# Editing an antibody Fv against biofilm growth-associated repressor

The target is the biofilm growth-associated repressor from Pseudomonadota.

Target sequence: MTVRVDTDIQDAMKQAALGASEILRGLSNADRLLLMCQLSQGEANVAQLEAAVGIHQPTLSQQLGVLRRLKLVETRRTGKTDFLSH

Starting Fv, numbered sequentially along each chain: VH: QVQLVQSGAEVKKPGSSVKVSCKASGGDFKYFDYSWVRQAPGQGLEWMGGIILVDDYANYAQKFQGRVTITADESTSTAYMELSSLRSEDTAVYYCARDYLEKEGDYFTYGDAFGIWGQGTTVTVSS VL: QSALTQPASVSASPGQSITISCTGTSSDIGRYNDVSWYQQHPGKAPKLLIFDVSRRPSGVSHRFSGSKSGNTASLTISGLQAEDEADYYCSSYPRINTDVFGTGTKVTVL

Computed backbone of the complex, before any changes:
């Protein structure tokens, strides 16, 4: 018995695979893995992240930007400071 | 001050290609992402694609997949967008844009927005 | 992916307040706080007014404010001035590495 995947299901699976591929690409970077590892331990601001992982500006902001666009990191503002969490 | 300066207007025939340049001034080119957004006459803004320079990785809106190529040359601080197989409905103003970077004291954070825009490049496709 | 829905036009007199809506779905507006707003005068490039739903970049007037509720984001312009006459676009990141713009709203100052 052959299982058929109709066109709508194939399109949905293709879009899911493209999305997963983008996430895996975003995580295939050592700096971004370190940031995710650090953020898994709790919320942090940019200065705390820089101190913890040793990634300096402007590279740090760019790496966080990639993670934000992948929806792996969110930001929350407290006073004048942005806090990041995963 | 960062500025994005785009190449001049182009008049093209259907079936041809166009390559628009976007030169960034002000340093740190490779640490930012650049997008291309177009606007047909009397129409709204339409995202075409972008390039993540830290990864040397470009992605494209599905509508343009296969016709658009976005590249960058770090040595000249210039991003490029090439659109092939032009048709009359590709007549538009093409903008490059850089991601917004909010300054917090001595640190920068991303704002998930297009903070700096080029002046636009008019591309007219006619026979 | 469909464009975010905005009213085609909004008008008011100087000094009044207006609100421009930007309606999408839970996947583009409702779930994430990646909404931005742009002002575009005729013949000019867009200018960023609001990012992250409600934050103003440096140099943008406090007359501009943003908010969202459910699947609708809103831009409010208080104390309307003649120079506010322009087109306004919202934007969001509804999918990974994919931007979507709203349909645009023409603001007319009477």
């Amino acid at each position: 018995m052959t299982v058929r995947v109709d066109t709508d299901i194939q399109d949905a699976m293709k879009q899911a695979a493209l999305g997963a591929s983008e996430i895996l690409r975003g995580l295939s970077n050592a700096d971004r893995l370190l940031l995710m590892c650090q953020l898994s331990q709790g919320e942090a601001n940019v200065a705390q992240l820089e101190a913890a992982v040793g990634i300096h500006q402007p590279t740090l902001s760019q790496q966080l930007g990639v993670l934000r666009r992948l929806k792996l990191v969110e930001t929350r503002r407290t006073g004048k400071t942005d806090f990041l969490s995963h | 001050q960062v500025q994005l300066v785009q190449s001049g207007a182009e008049v093209k025939k259907p079936g041809s290609s166009v390559k628009v340049s976007c030169k960034a001034s002000g340093g740190d080119f490779k640490y930012f992402d650049y997008s291309w957004v177009r606007q047909a006459p009397g129409q709204g803004l339409e995202w075409m694609g972008g390039i993540i320079l830290v990864d040397d990785y470009a992605n494209y809106a599905q509508k343009f997949q296969g016709r658009v190529t976005i590249t960058a040359d770090e040595s000249t601080s210039t991003a490029y967008m090439e659109l092939s197989s032009l048709r009359s409905e590709d007549t538009a103003v093409y903008y490059c844009a850089r991601d917004y970077l909010e300054k917090e004291g001595d640190y920068f954070t991303y704002g998930d927005a297009f903070g700096i825009w080029g002046q636009g490049t008019t591309v007219t496709v006619s026979s | 992916q469909s464009a975010l829905t905005q009213p085609a036009s909004v008008s008011a007199s100087p000094g009044q307040s207006i609100t421009i809506s930007c309606t999408g779905t839970s996947s583009d507006i409702g779930r994430y706080n990646d909404v931005s707003w742009y002002q575009q005068h005729p013949g000019k490039a867009p200018k960023l007014l609001i990012f992250d739903v409600s934050r103003r970049p440096s140099g943008v007037s406090h007359r501009f404010s943003g908010s969202k509720s459910g699947n609708t984001a809103s831009l409010t312009i208080s104390g309307l001035q003649a120079e506010d006459e322009a087109d306004y676009y919202c934007s969001s990141y509804p999918r990974i590495n994919t931007d979507v713009f709203g349909t645009g709203t023409k603001v007319t100052v009477l």

All structures and binding outcomes here are computer predictions, not measurements.

## Round 1: light Y32D

Light Tyr32, in CDR-L1, rests against target Lys71. With Y32D, predicted binding gets much worse, and the starting design remains the baseline. No reliable pose emerges. Aspartate could pair with lysine, but that apparently cannot replace an aromatic ring lying along its side chain.

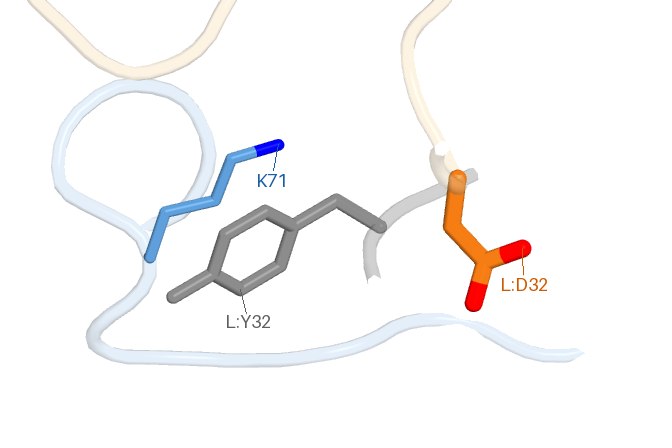
Light Y32D beside target Lys71, with the old side chain gray, the new one orange and target residues blue. These views use one predicted model apiece and draw its polar contacts as dashes; the description keeps to bonds found in a majority of the models.

## Round 2: heavy D33Y and light R55Y

Heavy Asp33 (CDR-H1) forms a salt bridge with target Arg69. Light Arg55 (CDR-L2) pairs with target Asp82 but lies against like-charged Arg77. Calculations indicate that the edits are roughly neutral toward complex formation, and neither is kept. Each tyrosine packs against the neighboring target arginine. That packing and reduced repulsion may offset the lost salt bridges.

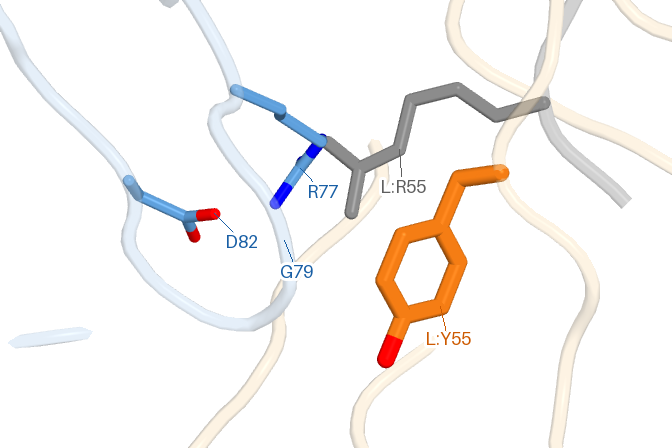
Light R55Y with target Arg77, Gly79 and Asp82.

## Round 3: light R95G

Light Arg95 (CDR-L3) makes no consistent target contact. The variant and the baseline are predicted to bind about equally, so the baseline stands. Glycine grazes target Lys71, and light Asn97 loses its hydrogen bond to target Glu22. The arginine probably contributes little.

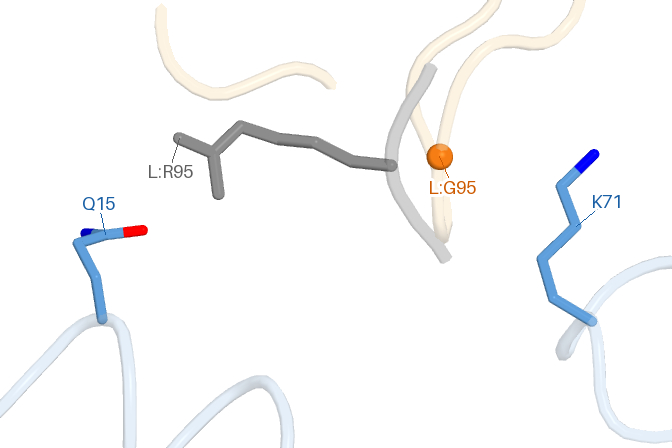
Light R95G with target Gln15 and Lys71.

## Round 4: heavy Y107F and light Y32I

Heavy Tyr107 (CDR-H3) sits against target Val46 and Ala47, and light Tyr32 against target Lys71. The pair is predicted to be strongly unfavorable for binding and is dropped. The pose is uncertain. Round 1 makes the loss of light Tyr32 a plausible cause, although the edits are not separated.

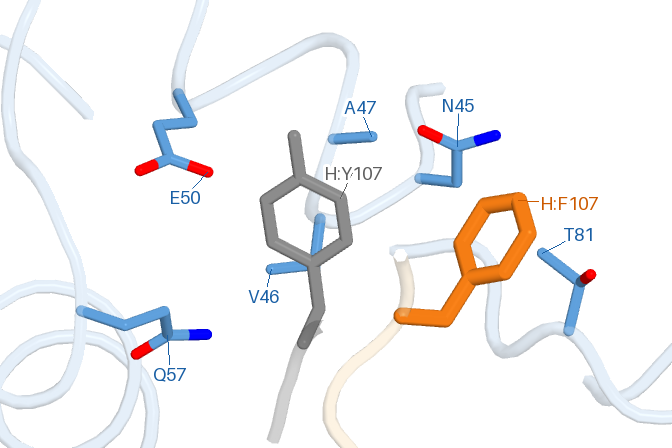
Heavy Y107F near target Val46, Ala47, Glu50 and Gln57.

## Round 5: heavy D55Q and D112W

Heavy Asp55 (CDR-H2) forms salt bridges with target Arg25 and Arg32, as heavy Asp112 (CDR-H3) does with target Arg68. With these edits, modelled binding gets worse, and the baseline is unchanged. The complex has no dependable pose. Both edits remove acids facing arginines, which likely weakens the charge match.

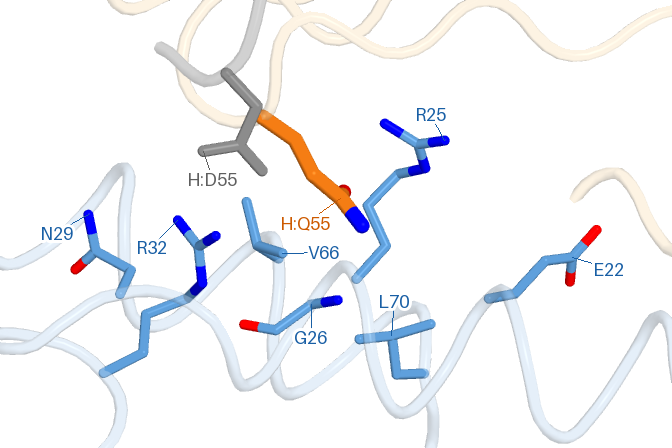
Heavy D55Q near target Glu22, Arg25 and Arg32.

## Round 6: heavy Y57D and Y107Q

Heavy Tyr57 (CDR-H2) lies against target Glu22 and Arg25, hydrogen-bonding to the glutamate. Heavy Tyr107 contacts target Val46 and Ala47. Calculations indicate that the edits disfavor complex formation, and both are discarded. Without a reliable pose, lost aromatic packing and repulsion from target Glu22 remain only possible explanations.

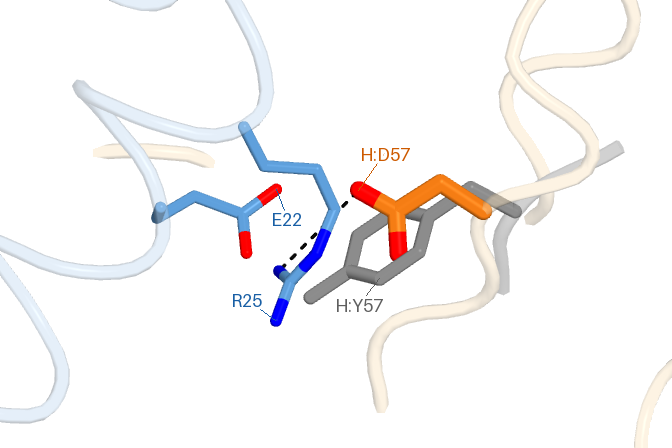
Heavy Y57D with target Glu22 and Arg25.

## Round 7: heavy D28Y and light Y32K

Heavy Asp28 (CDR-H1) only brushes target Pro58, while light Tyr32 packs against target Lys71. The variant is predicted to bind far more weakly than the baseline and is set aside. Its placement is unresolved. The new lysine may repel target Lys71, but acidic, aliphatic and basic replacements of light Tyr32 all accompany large losses, suggesting that the tyrosine itself matters.

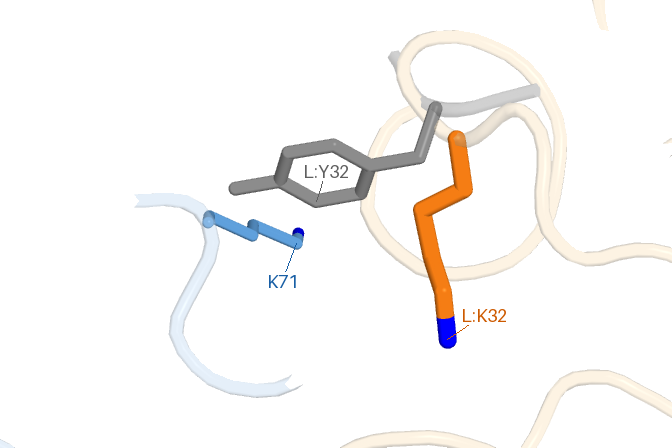
Light Y32K beside target Lys71.

## Round 8: heavy K30R and light N97D

Heavy Lys30 (CDR-H1) makes a backbone hydrogen bond with target Gln62, and light Asn97 (CDR-L3) hydrogen-bonds to target Glu22. The combination is computed to be highly unfavorable for binding and is not kept. No trustworthy pose results. Arginine could preserve a backbone bond, whereas aspartate replaces a donor with a negative charge beside glutamate. That is the likelier problem, though neither edit is isolated.

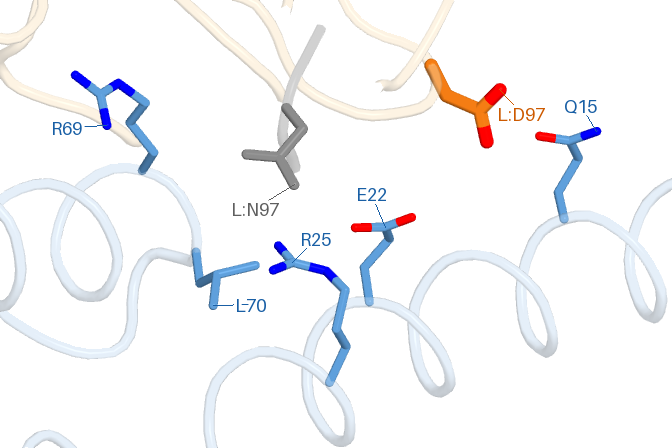
Light N97D, laid onto the earlier design's pose, near target Glu22, Arg25 and Leu70.

## Round 9: light D99W

Light Asp99 (CDR-L3) has no persistent contact with the target. With D99W, predicted binding gets better, and the variant becomes the baseline. Tryptophan packs against target Arg69, while light Tyr93 gains a hydrogen bond to that residue's backbone and packing against target Lys71. The broad indole ring probably fills unused space and may offer a cation–π interaction.

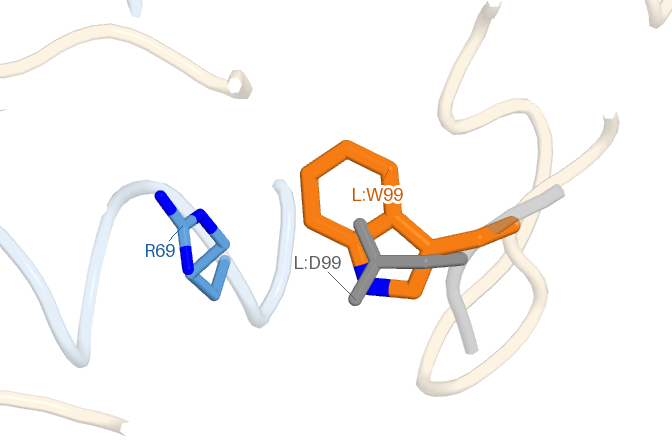
Light D99W beside target Arg69.

## Round 10: heavy T109Y and G111Q

In CDR-H3, heavy Thr109 skims target Arg77 and Asp82, and heavy Gly111 scarcely reaches target Arg68 and Arg69. Calculations indicate that the edits favor complex formation, and both join the baseline. Heavy Tyr109 settles against target Val46, Thr81 and Phe83, and heavy Gln111 hydrogen-bonds to target Arg68. Together, the larger side chains seem to close gaps, outweighing the lost salt bridge between light Arg55 and target Asp82.

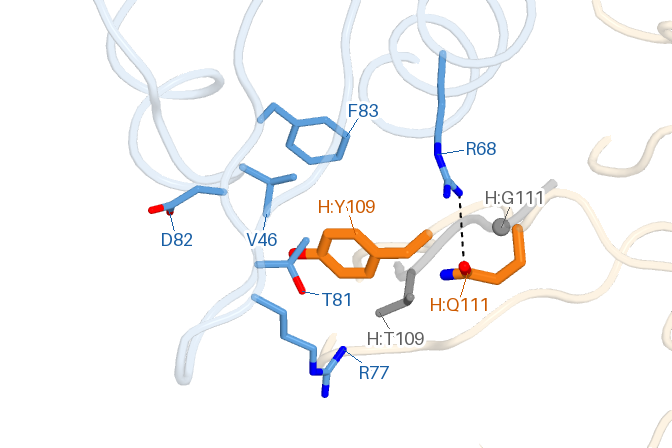
Heavy T109Y and G111Q near target Val46, Arg68, Thr81 and Phe83.

## Round 11: heavy Y110H

Heavy Tyr110 (CDR-H3) lies along target Ser61, Gln62 and Gly65 and makes a backbone hydrogen bond with target Arg68. The variant is expected to bind about as well as the baseline, which stays. Of these contacts, histidine retains only target Gly65. New contacts may compensate: heavy Gln111 forms a backbone hydrogen bond with target Arg69, and light Tyr32 reaches target His86.

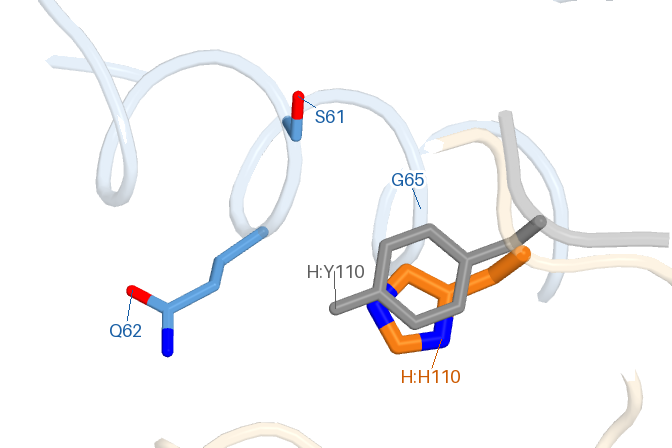
Heavy Y110H with target Ser61, Gln62 and Gly65.

## Round 12: heavy Y107D and Y110H

Heavy Tyr107 now contacts target Val46, Ala47 and Gln57 and hydrogen-bonds to target Glu50. Heavy Tyr110 starts as in round 11. The pair is predicted to be favorable for binding and is carried forward. Heavy Asp107 touches target Val46, heavy His110 touches target Ser61, and heavy Asp99 loses its salt bridge to target Arg69. Since Y110H alone is neutral, Y107D appears responsible, at least alongside histidine. The contacts do not explain the gain.

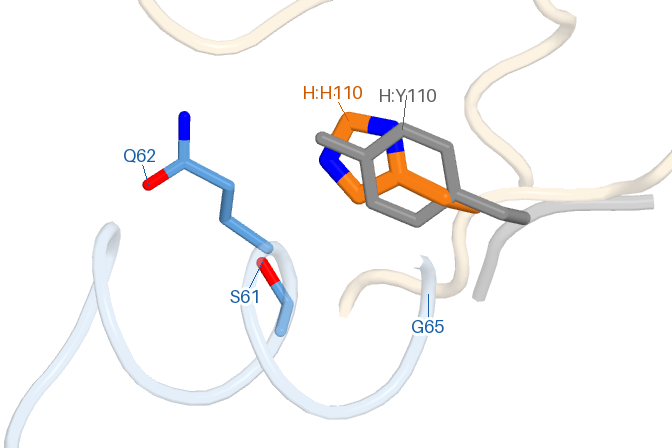
Heavy Y110H in the paired variant, with target Ser61, Gln62 and Gly65.

## Round 13: heavy D33G and light I96L

Heavy Asp33 pairs with target Arg69, and light Ile96 (CDR-L3) nestles against target Glu22, Ile23 and Leu70. Here, modelled binding gets much worse, and the baseline holds. Glycine hardly reaches target Arg69, leucine trades target Ile23 for Gly19, and heavy Tyr57 loses its hydrogen bond to target Glu22. Unlike tyrosine in round 2, glycine offers almost no packing to replace the salt bridge, though the altered branching of leucine could also contribute.

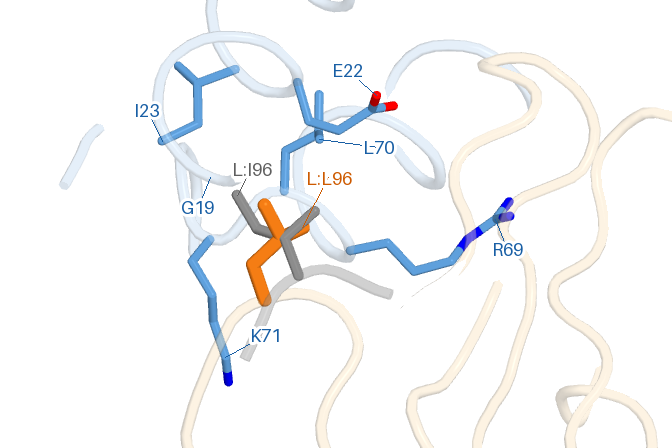
Light I96L near target Gly19, Glu22, Ile23 and Leu70.

## Round 14: heavy I52L and D99E

Heavy Ile52 (CDR-H2) only grazes target Val66, and heavy Asp99 (CDR-H3) now has marginal contact with target Arg69. Calculations indicate that the edits favor complex formation, and both are adopted. Leucine packs against target Val66, and glutamate restores the salt bridge to target Arg69. These conservative edits probably improve shape and reach, though their separate contributions are unknown.

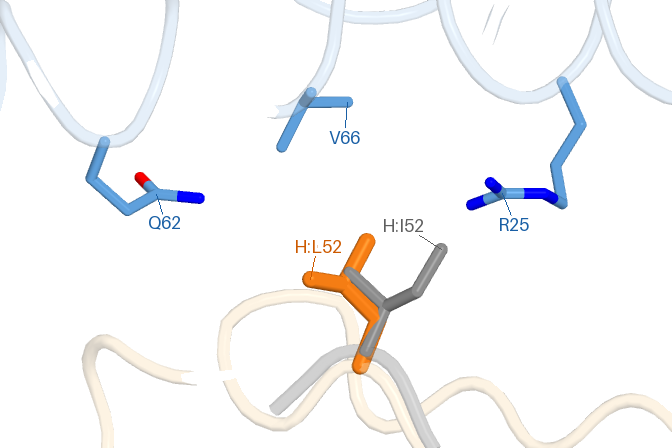
Heavy I52L with target Arg25, Gln62 and Val66.

## Round 15: heavy D112Y and light F51V

Heavy Asp112 now forms salt bridges with target Arg68 and Arg69, while light Phe51, in the framework, brushes target Arg77. The variant is predicted to bind far more weakly than the baseline and is rejected. Tyrosine packs against target Arg68 and hydrogen-bonds to its backbone, valine makes no lasting contact, and heavy Asp33 loses its salt bridge to target Arg69. Lost charge pairing is a likely cause, consistent with round 5, but the framework edit may also matter.

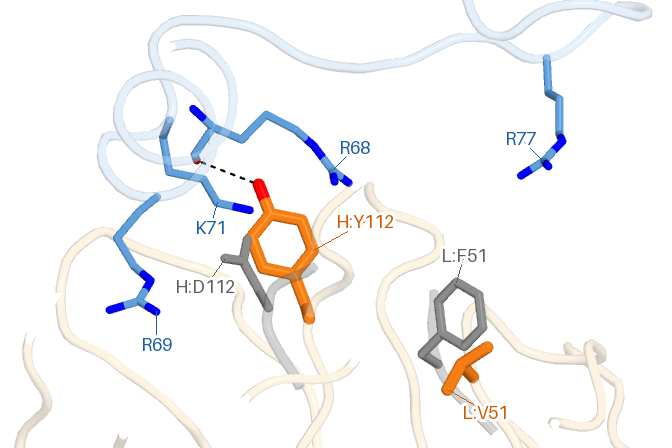
Heavy D112Y and light F51V with target Arg68, Arg69, Lys71 and Arg77.

## Final design

The best design comes from round 14 and is predicted to bind far better than the start, with a confidently modelled interface. It carries light D99W and heavy I52L, D99E, Y107D, T109Y, Y110H and G111Q.

Final sequence: VH: QVQLVQSGAEVKKPGSSVKVSCKASGGDFKYFDYSWVRQAPGQGLEWMGGILLVDDYANYAQKFQGRVTITADESTSTAYMELSSLRSEDTAVYYCAREYLEKEGDDFYHQDAFGIWGQGTTVTVSS VL: QSALTQPASVSASPGQSITISCTGTSSDIGRYNDVSWYQQHPGKAPKLLIFDVSRRPSGVSHRFSGSKSGNTASLTISGLQAEDEADYYCSSYPRINTWVFGTGTKVTVL

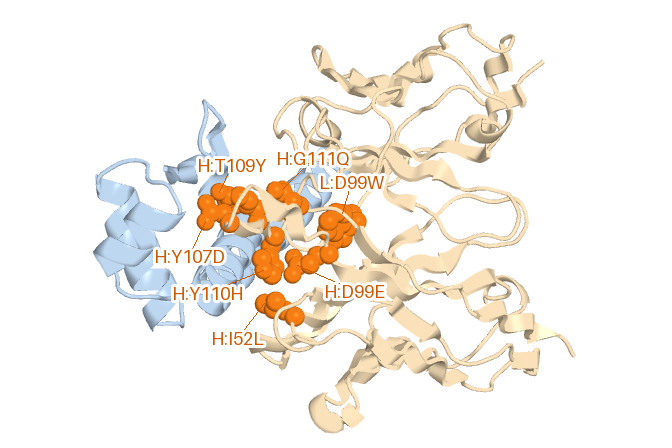
The final complex, with the target pale blue, the binder pale orange and side chains that differ from the start as orange spheres.

## What the predictions favor

The predictions favor acids facing the target's basic residues. Heavy Asp33, Glu99 and Asp112 surround target Arg69, and heavy Asp112 joins light Asp34 and Asp52 at target Arg68. Heavy Asp55 meets target Arg25 and Arg32, while heavy Glu102 and Glu104 meet target Arg77.

They also favor aromatic rings against basic side chains: light Tyr32 at target Lys71 and light Trp99 at target Arg69. Hydrophobic patches appear to suit heavy Tyr109 at target Val46 and Phe83, heavy Leu52 at target Val66, and light Ile96 at target Ile23 and Leu70. Neutral hydrogen-bonding groups complete the interface, with heavy Tyr57 and light Asn97 at target Glu22 and heavy Gln111 at target Arg68.

Most predicted gains come from positions that previously made little contact. The clearest edit to avoid is replacing light Tyr32. Paired edits also argue, less directly, against neutralizing heavy Asp55 or Asp112, reducing heavy Asp33 to glycine, or adding acids beside target Glu22.